User: How can a minibinder grip a helical surface where hydrophobic patches lie among charged side chains? The target is a tetratricopeptide repeat protein.

Target: MTDKNPDFSPMRVRARGFVSQGRIEDALGLYGDILKVAPDDAATYADRGTTFAMIKKTDLALNDLNRAIELGYTDPSAYCTLATIYLEGGAYQKSLDYFDRALKLNPDQPFVYFNRARAYETLGDIKASIADLERCLTYDPDDALSAKIKERVAQLRTRL

Starting binder: MTKEEKRKEFVKKIKRILKKLKRGSNPPNREDLKEVLAILQEYADDEDFIRELFNEGLTPEEKKEFLRFINRIINYYAIIRSLD

Predicted structure:
């Protein structure tokens, strides 16, 4: 019987409010407070890992995101964040592997296709990049994002 | 508008967003994202507001779906910002 732990969702949401204000230290403080009393809270490791990724603390982000996965965190967002870290670090095959794992958990993730298209473009697989961007458009993103995606597709098509 | 009235209005907004997502329609539009983020920012220091939002206005199913929605928005925003 392990459901006696307090529900830390409100604190994690508050921390995300702090992040959206640029108050990163306040957010990290709340995550630290949760982990002092619940060191196995997988969702908090995932949230803190994403926050570390935002501020380019890559080693801390990897540590927390992998810890979340070890603890059984299954939300695809952790895998997408890991994939993006590896993409930015030039580990392109590892990045693609993590994007694929995110999509196996939930294939209906338009921003995963968007970011994988960037990986394919960097690797020179222009057709795969276009296919992923067109997949994003099937989810009917807002007008500003749709315009950016369509512009990128047009640019990539000139490279075929 | 009182804090309690704002909280109840926000709960109504959350329920409308979740109903759209359940139908398999679009991801939330940009204005819905901005409104949710603005409320979270405004009340980030008010632990009671956030706790009461989650515990008094939403069914357990709606709470789960809203947490998933929040995770997707904030993670999406964090990734986009890190790429700018």
């Amino acid at each position: 019987m392990t459901d006696k732990n307090p529900d830390f969702s409100p604190m994690r949401v508050r921390a995300r409010g702090f992040v959206s204000q640029g108050r990163i230290e306040d957010a990290l403080g709340l995550y630290g407070d949760i982990l002092k009393v619940a060191p196995d809270d997988a969702a908090t490791y995932a949230d803190r890992g994403t926050t570390f990724a935002m501020i380019k603390k890559t080693d801390l982000a990897l540590n927390d995101l992998n810890r979340a996965i070890e603890l059984g965190y299954t939300d695809p967002s952790a895998y997408c964040t890991l994939a993006t870290i590896y993409l930015e670090g030039g580990a392109y095959q590892k990045s693609l592997d993590y994007f694929d794992r995110a999509l196996k958990l939930n294939p209906d993730q338009p921003f995963v296709y968007f970011n994988r298209a960037r990986a394919y473009e960097t690797l020179g697989d222009i057709k795969a990049s276009i296919a992923d961007l067109e997949r994003c458009l099937t989810y009917d993103p807002d007008d500003a994002l749709s315009a950016k995606i369509k512009e990128r597709v047009a640019q990539l098509r000139t490279r075929l | 508008m009182t804090k309690e009235e704002k909280r109840k209005e926000f709960v109504k907004k959350i329920k409308r967003i979740l109903k759209k997502l359940k139908r398999g329609s679009n991801p939330p539009n940009r204005e819905d994202l901005k409104e949710v983020l603005a409320i979270l920012q405004e009340y980030a220091d008010d632990e009671d507001f956030i706790r009461e939002l989650f515990n008094e206005g939403l069914t357990p199913e709606e709470k789960k779906e809203f947490l998933r929605f929040i995770n997707r928005i904030i993670n999406y925003y964090a990734i986009i910002r890190s790429l700018d």

Expert: It must cover the greasy patches while leaving the charges with partners or water. All structures and binding outcomes here come from computational prediction, not from measurement.

User: Is the candidate with binder changes R51E and L67Y an improvement over the start?

Expert: No, it's predicted to be on par. In helix 4, L67 rests against target S9, whereas Y67 lies against target V13 and hydrogen-bonds to R12, R16 and D47, with no net benefit. Binder position 51 grazes target P10 either way.

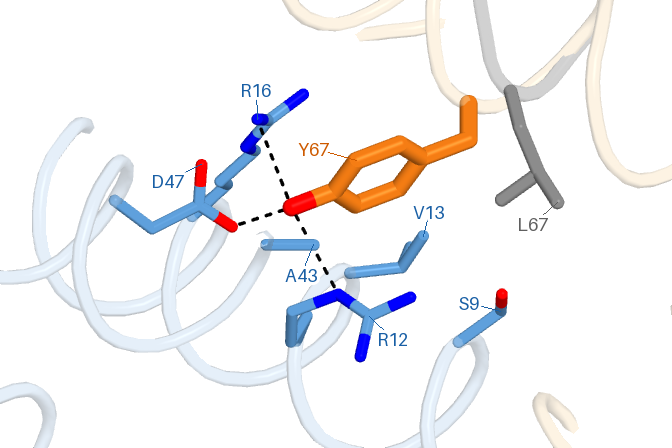
L67Y near target S9, R12, V13, R16 and D47, with the old side chain gray, the new orange and target residues blue. These views use one predicted model apiece and draw its polar contacts as dashes; only those that persist from model to model count as bonds in the text.

User: Would R30Y leave the binder binding any differently?

Expert: No, essentially no differently in the prediction. In helix 2, the arginine skims target D142 and A144, and the tyrosine settles against D142.

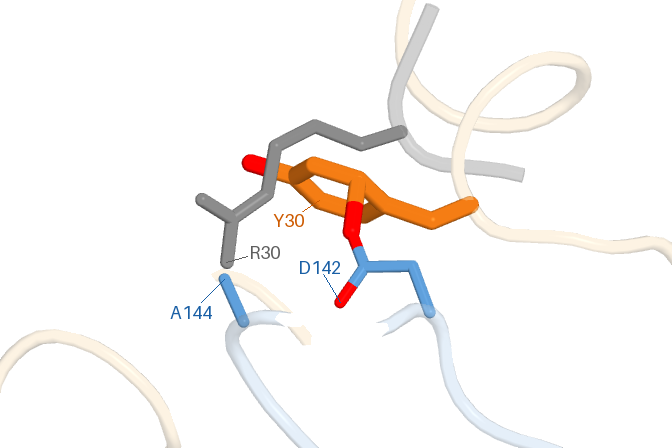
R30Y beside target D142 and A144.

User: How does binding shift, if at all, with Q41R and R81K?

Expert: Predicted binding doesn't shift. Like the glutamine, R41 in helix 2 hydrogen-bonds with target S20 and Q21, though the bond to the serine side chain goes. K81 gives up only a faint touch on target M54.

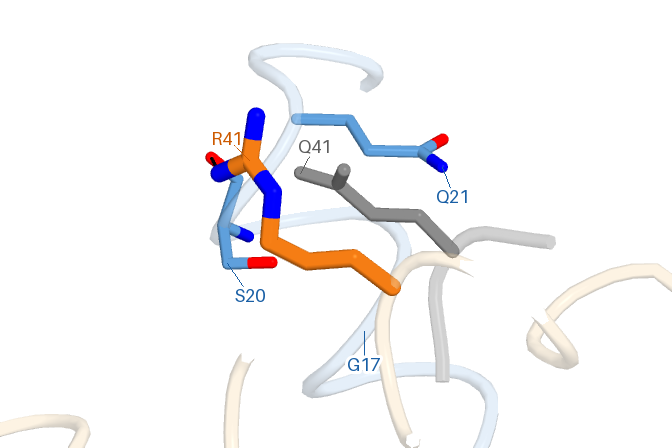
Q41R with target G17, S20 and Q21.

User: Do E47L and A78I improve on the running best?

Expert: No, they're a large predicted step backward. Binder E47 in helix 3 leans on target R14, while A78 has no lasting contact. This candidate can't be placed reliably, so contacts don't explain the loss.

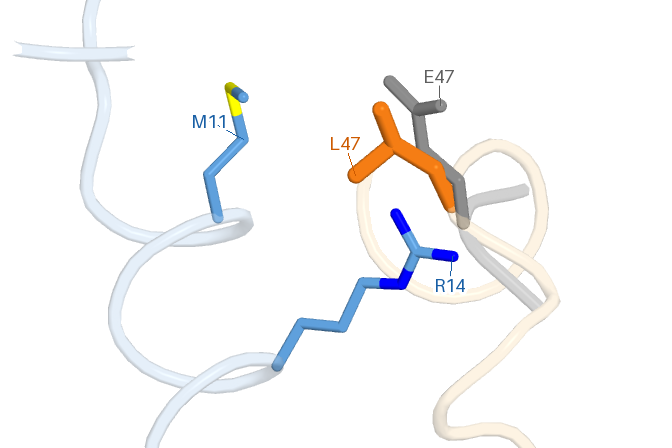
E47L near target M11 and R14.

User: Would L67A bind any differently?

Expert: Yes, more weakly, by prediction, with no dependable docking arrangement. Alanine may be too short to reach the surface around target S9 that leucine covers.

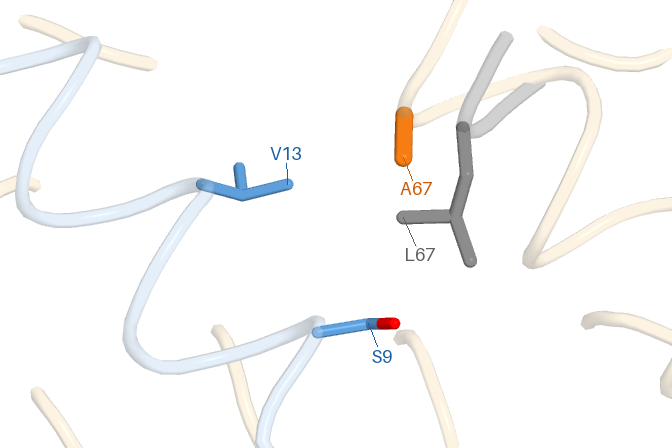
L67A beside target S9 and V13.

User: How does binding shift with E47W and N71W?

Expert: Computed binding stays level. W47 keeps the contact with target R14 and adds P10 and M11, so an acid seems dispensable there. W71 in helix 4 trades a hydrogen bond to target R16 for one to target D47, and spreads over V19, T50 and M54.

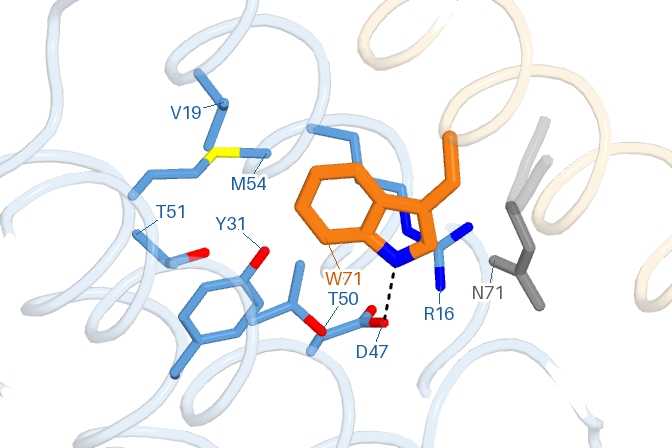
N71W among target R16, V19, D47, T50 and M54.

User: Is the L67R and A78S candidate an improvement?

Expert: No, it's a predicted step backward, and its placement is uncertain. Replacing the leucine beside target S9 could bring a positive charge near target R12 and R16, but A78S may also matter.

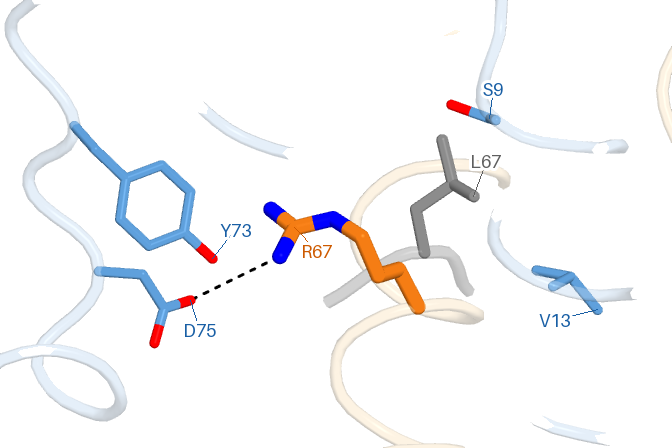
L67R with target S9, V13, Y73 and D75.

User: Would R72L make a difference?

Expert: No, essentially none is expected. Neither side chain at this helix 4 position engages the target consistently.

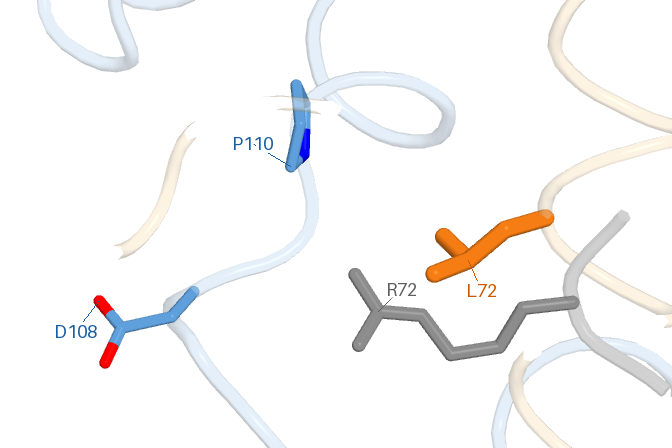
R72L near target D108 and P110.

User: How does binding shift with R72F and S82Y?

Expert: Predicted binding shifts upward, and this candidate replaces the start as the running best. Neither old residue holds a steady contact, but F72 meets target F111, and Y82, further along helix 4, lies against target F114 and R118. The rings plausibly cover this aromatic patch, though neither can take sole credit.

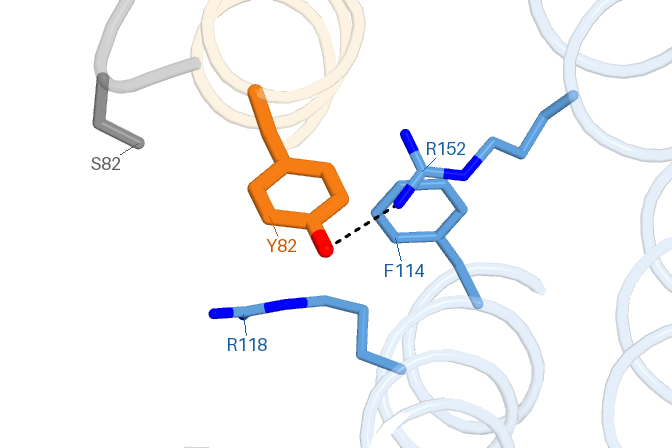
S82Y near target F114, R118 and R152, with the old binder laid onto the new pose.

User: Do R30H and L40D improve on that?

Expert: No, they're a large predicted setback, with no trustworthy placement. Beforehand, binder R30 touches target A144, and L40 in helix 2 brushes target V13 and G17. Burying an aspartate there could be costly, although the histidine's share is unknown.

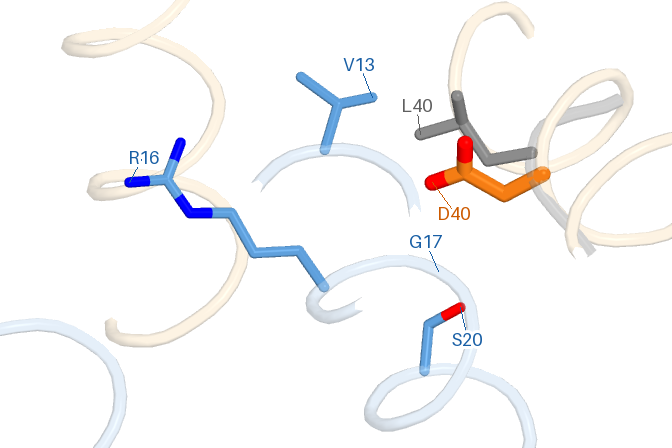
L40D with target V13, R16, G17 and S20.

User: Would L67Q bind any differently?

Expert: Yes, more weakly, as modelled. Leucine's packing against target S9 gives way to glancing contact with S9 and V13, and binder I70 loses target V13. The neutral amide seems to loosen packing without finding a polar partner.

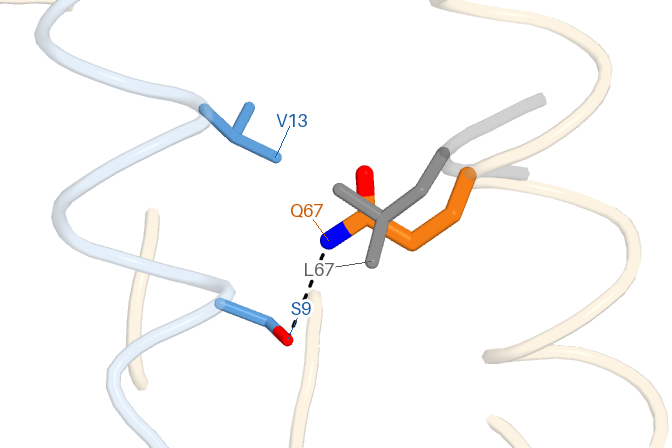
L67Q beside target S9 and V13.

User: How does binding shift with L40Q and A44L?

Expert: Predicted binding falls sharply, and the candidate has no reliable placement. Binder A44, in a loop, nestles against target G17 and F18 while its backbone hydrogen-bonds to R14. Leucine may crowd that spot, and Q40 may be too polar beside target V13.

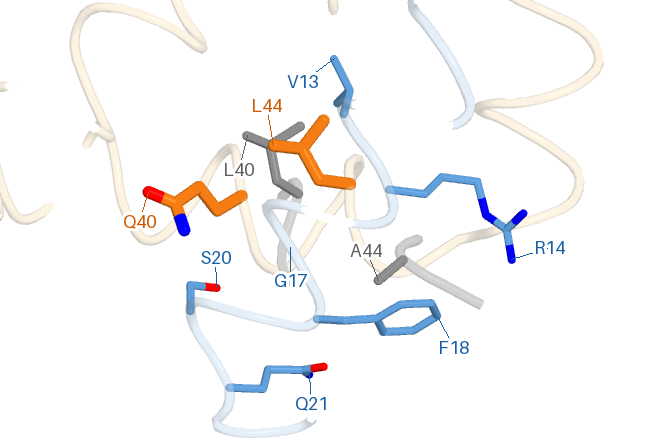
A44L and L40Q laid onto the earlier pose, near target V13, R14, G17 and F18.

User: Are Q41L and N71M an improvement?

Expert: No, they're a large computed step backward, leaving the docking unresolved. Binder Q41 hydrogen-bonds to target S20, and N71 to target R16. Losing both polar side chains is a plausible cause, but their effects can't be separated.

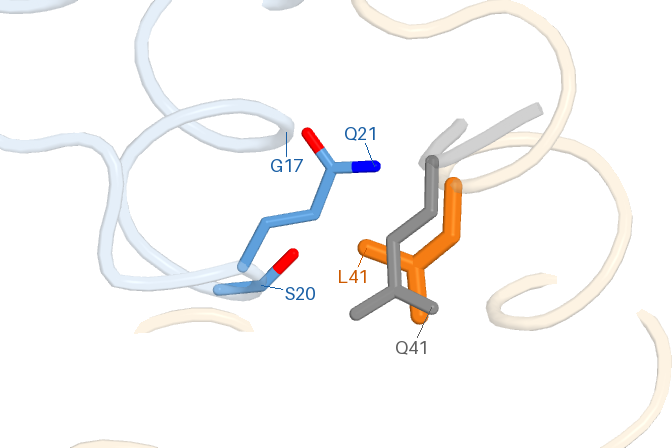
Q41L laid onto the earlier pose, near target G17, S20 and Q21.

User: Would I74F alter binding?

Expert: Yes, it's predicted to bind much more strongly and becomes the running best. The isoleucine in helix 4 only grazes target R16, while phenylalanine lies against R16 and S20, probably filling spare room. Elsewhere, binder Y82 gains a hydrogen bond to target R118, though binder I70, F72 and I80 lose packing with target R16, F111 and K148, respectively.

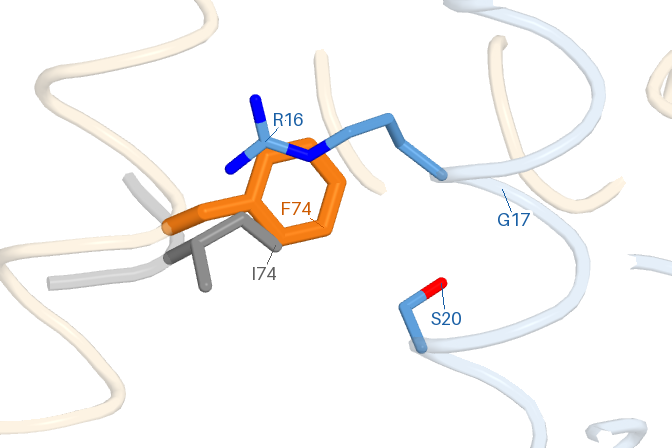
I74F with target R16, G17 and S20.

User: How does binding shift with R51Q and F54I?

Expert: It doesn't, in the prediction. Both helix 3 positions still touch target P10. The smaller I54 lets go of target V13, which is apparently tolerable.

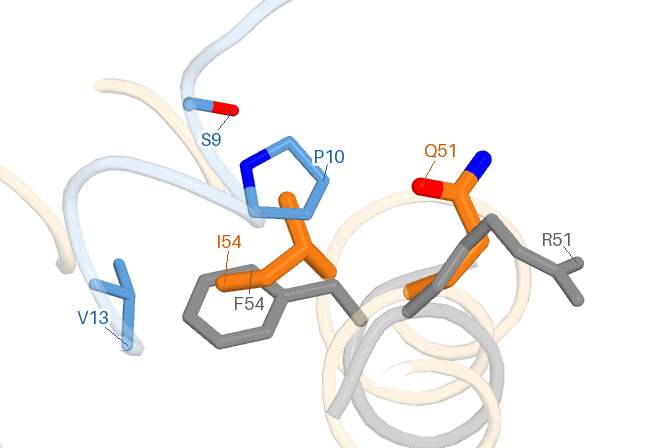
F54I and R51Q near target S9, P10 and V13.

User: Do A44Y and E47D improve on the running best?

Expert: No, predicted binding is far worse. Y44 keeps alanine's contacts and adds target Q21 and a hydrogen bond to R23, while the binder's shortened D47 scarcely reaches target R14. The binder moves, and its P27 leaves target D140 and P141. Bulk at position 44 may displace it, though E47D could contribute.

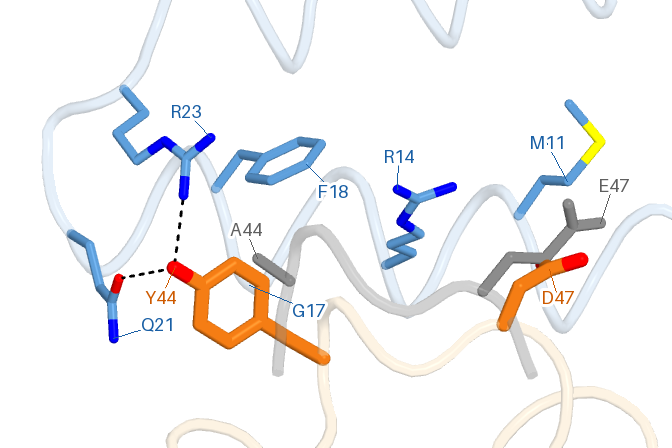
A44Y and E47D among target R14, G17, F18, Q21 and R23.

User: Would S25R and L67E leave it binding differently?

Expert: Yes, more strongly by prediction, and both changes are kept. E67 retains leucine's contact with target S9, adding a hydrogen bond to it, packing against V13 and a salt bridge with R12. Binder R68 also pairs with target D75. These gains may outweigh repulsion between E67 and target D47. Binder loop position 25 has no steady contact before or after, but its role isn't isolated.

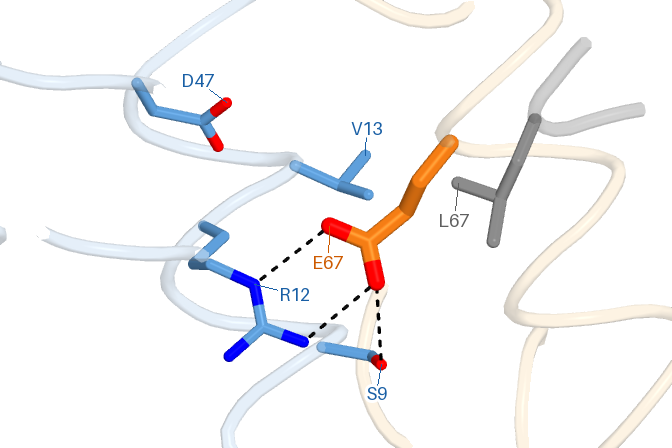
L67E with target S9, R12, V13 and D47.

User: Which design is best overall?

Expert: The one carrying S25R, L67E, R72F, I74F and S82Y. It's predicted to bind far better than the start, with a confidently modelled interface.

Final binder: MTKEEKRKEFVKKIKRILKKLKRGRNPPNREDLKEVLAILQEYADDEDFIRELFNEGLTPEEKKEFERFINFIFNYYAIIRYLD

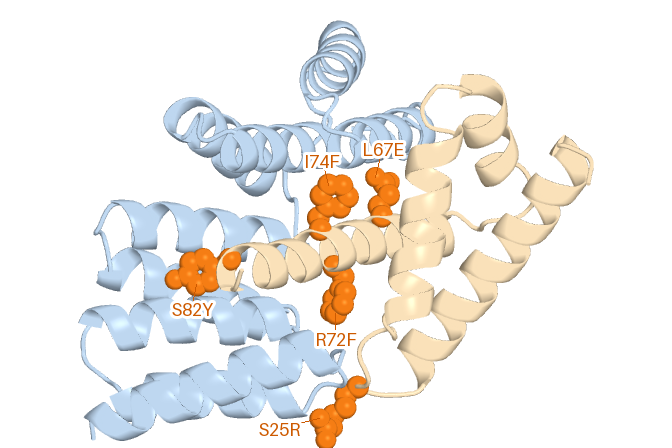
The final complex, with the target pale blue, the binder pale orange and changed side chains as orange spheres.

User: What does this target want from a binder?

Expert: The predictions favor aromatic rings at particular helix 4 positions. Phenylalanine at 74, against target R16 and S20, is the clearest case. F72 and Y82 help as a pair, ending up against target P110 and against F114 and R118, respectively. At 67 they favor glutamate facing target R12, seen only alongside S25R. Leucine and tyrosine appear acceptable there, while candidates with alanine, glutamine or arginine fare worse.

They also favor keeping a hydrophobic residue at binder position 40, a hydrogen-bonding side chain at 41 and a small one at 44, although that evidence comes from paired changes. Binder I50, F54 and I70 cover target V13 in the final model, flanked by salt bridges from binder D45 and K63 to target R23 and D7. The predictions argue against polarity at 40, bulk at 44, making both 41 and 71 greasy, and combining E47L with A78I. Extra contact alone, as with tryptophans at 47 and 71, brings no assured gain.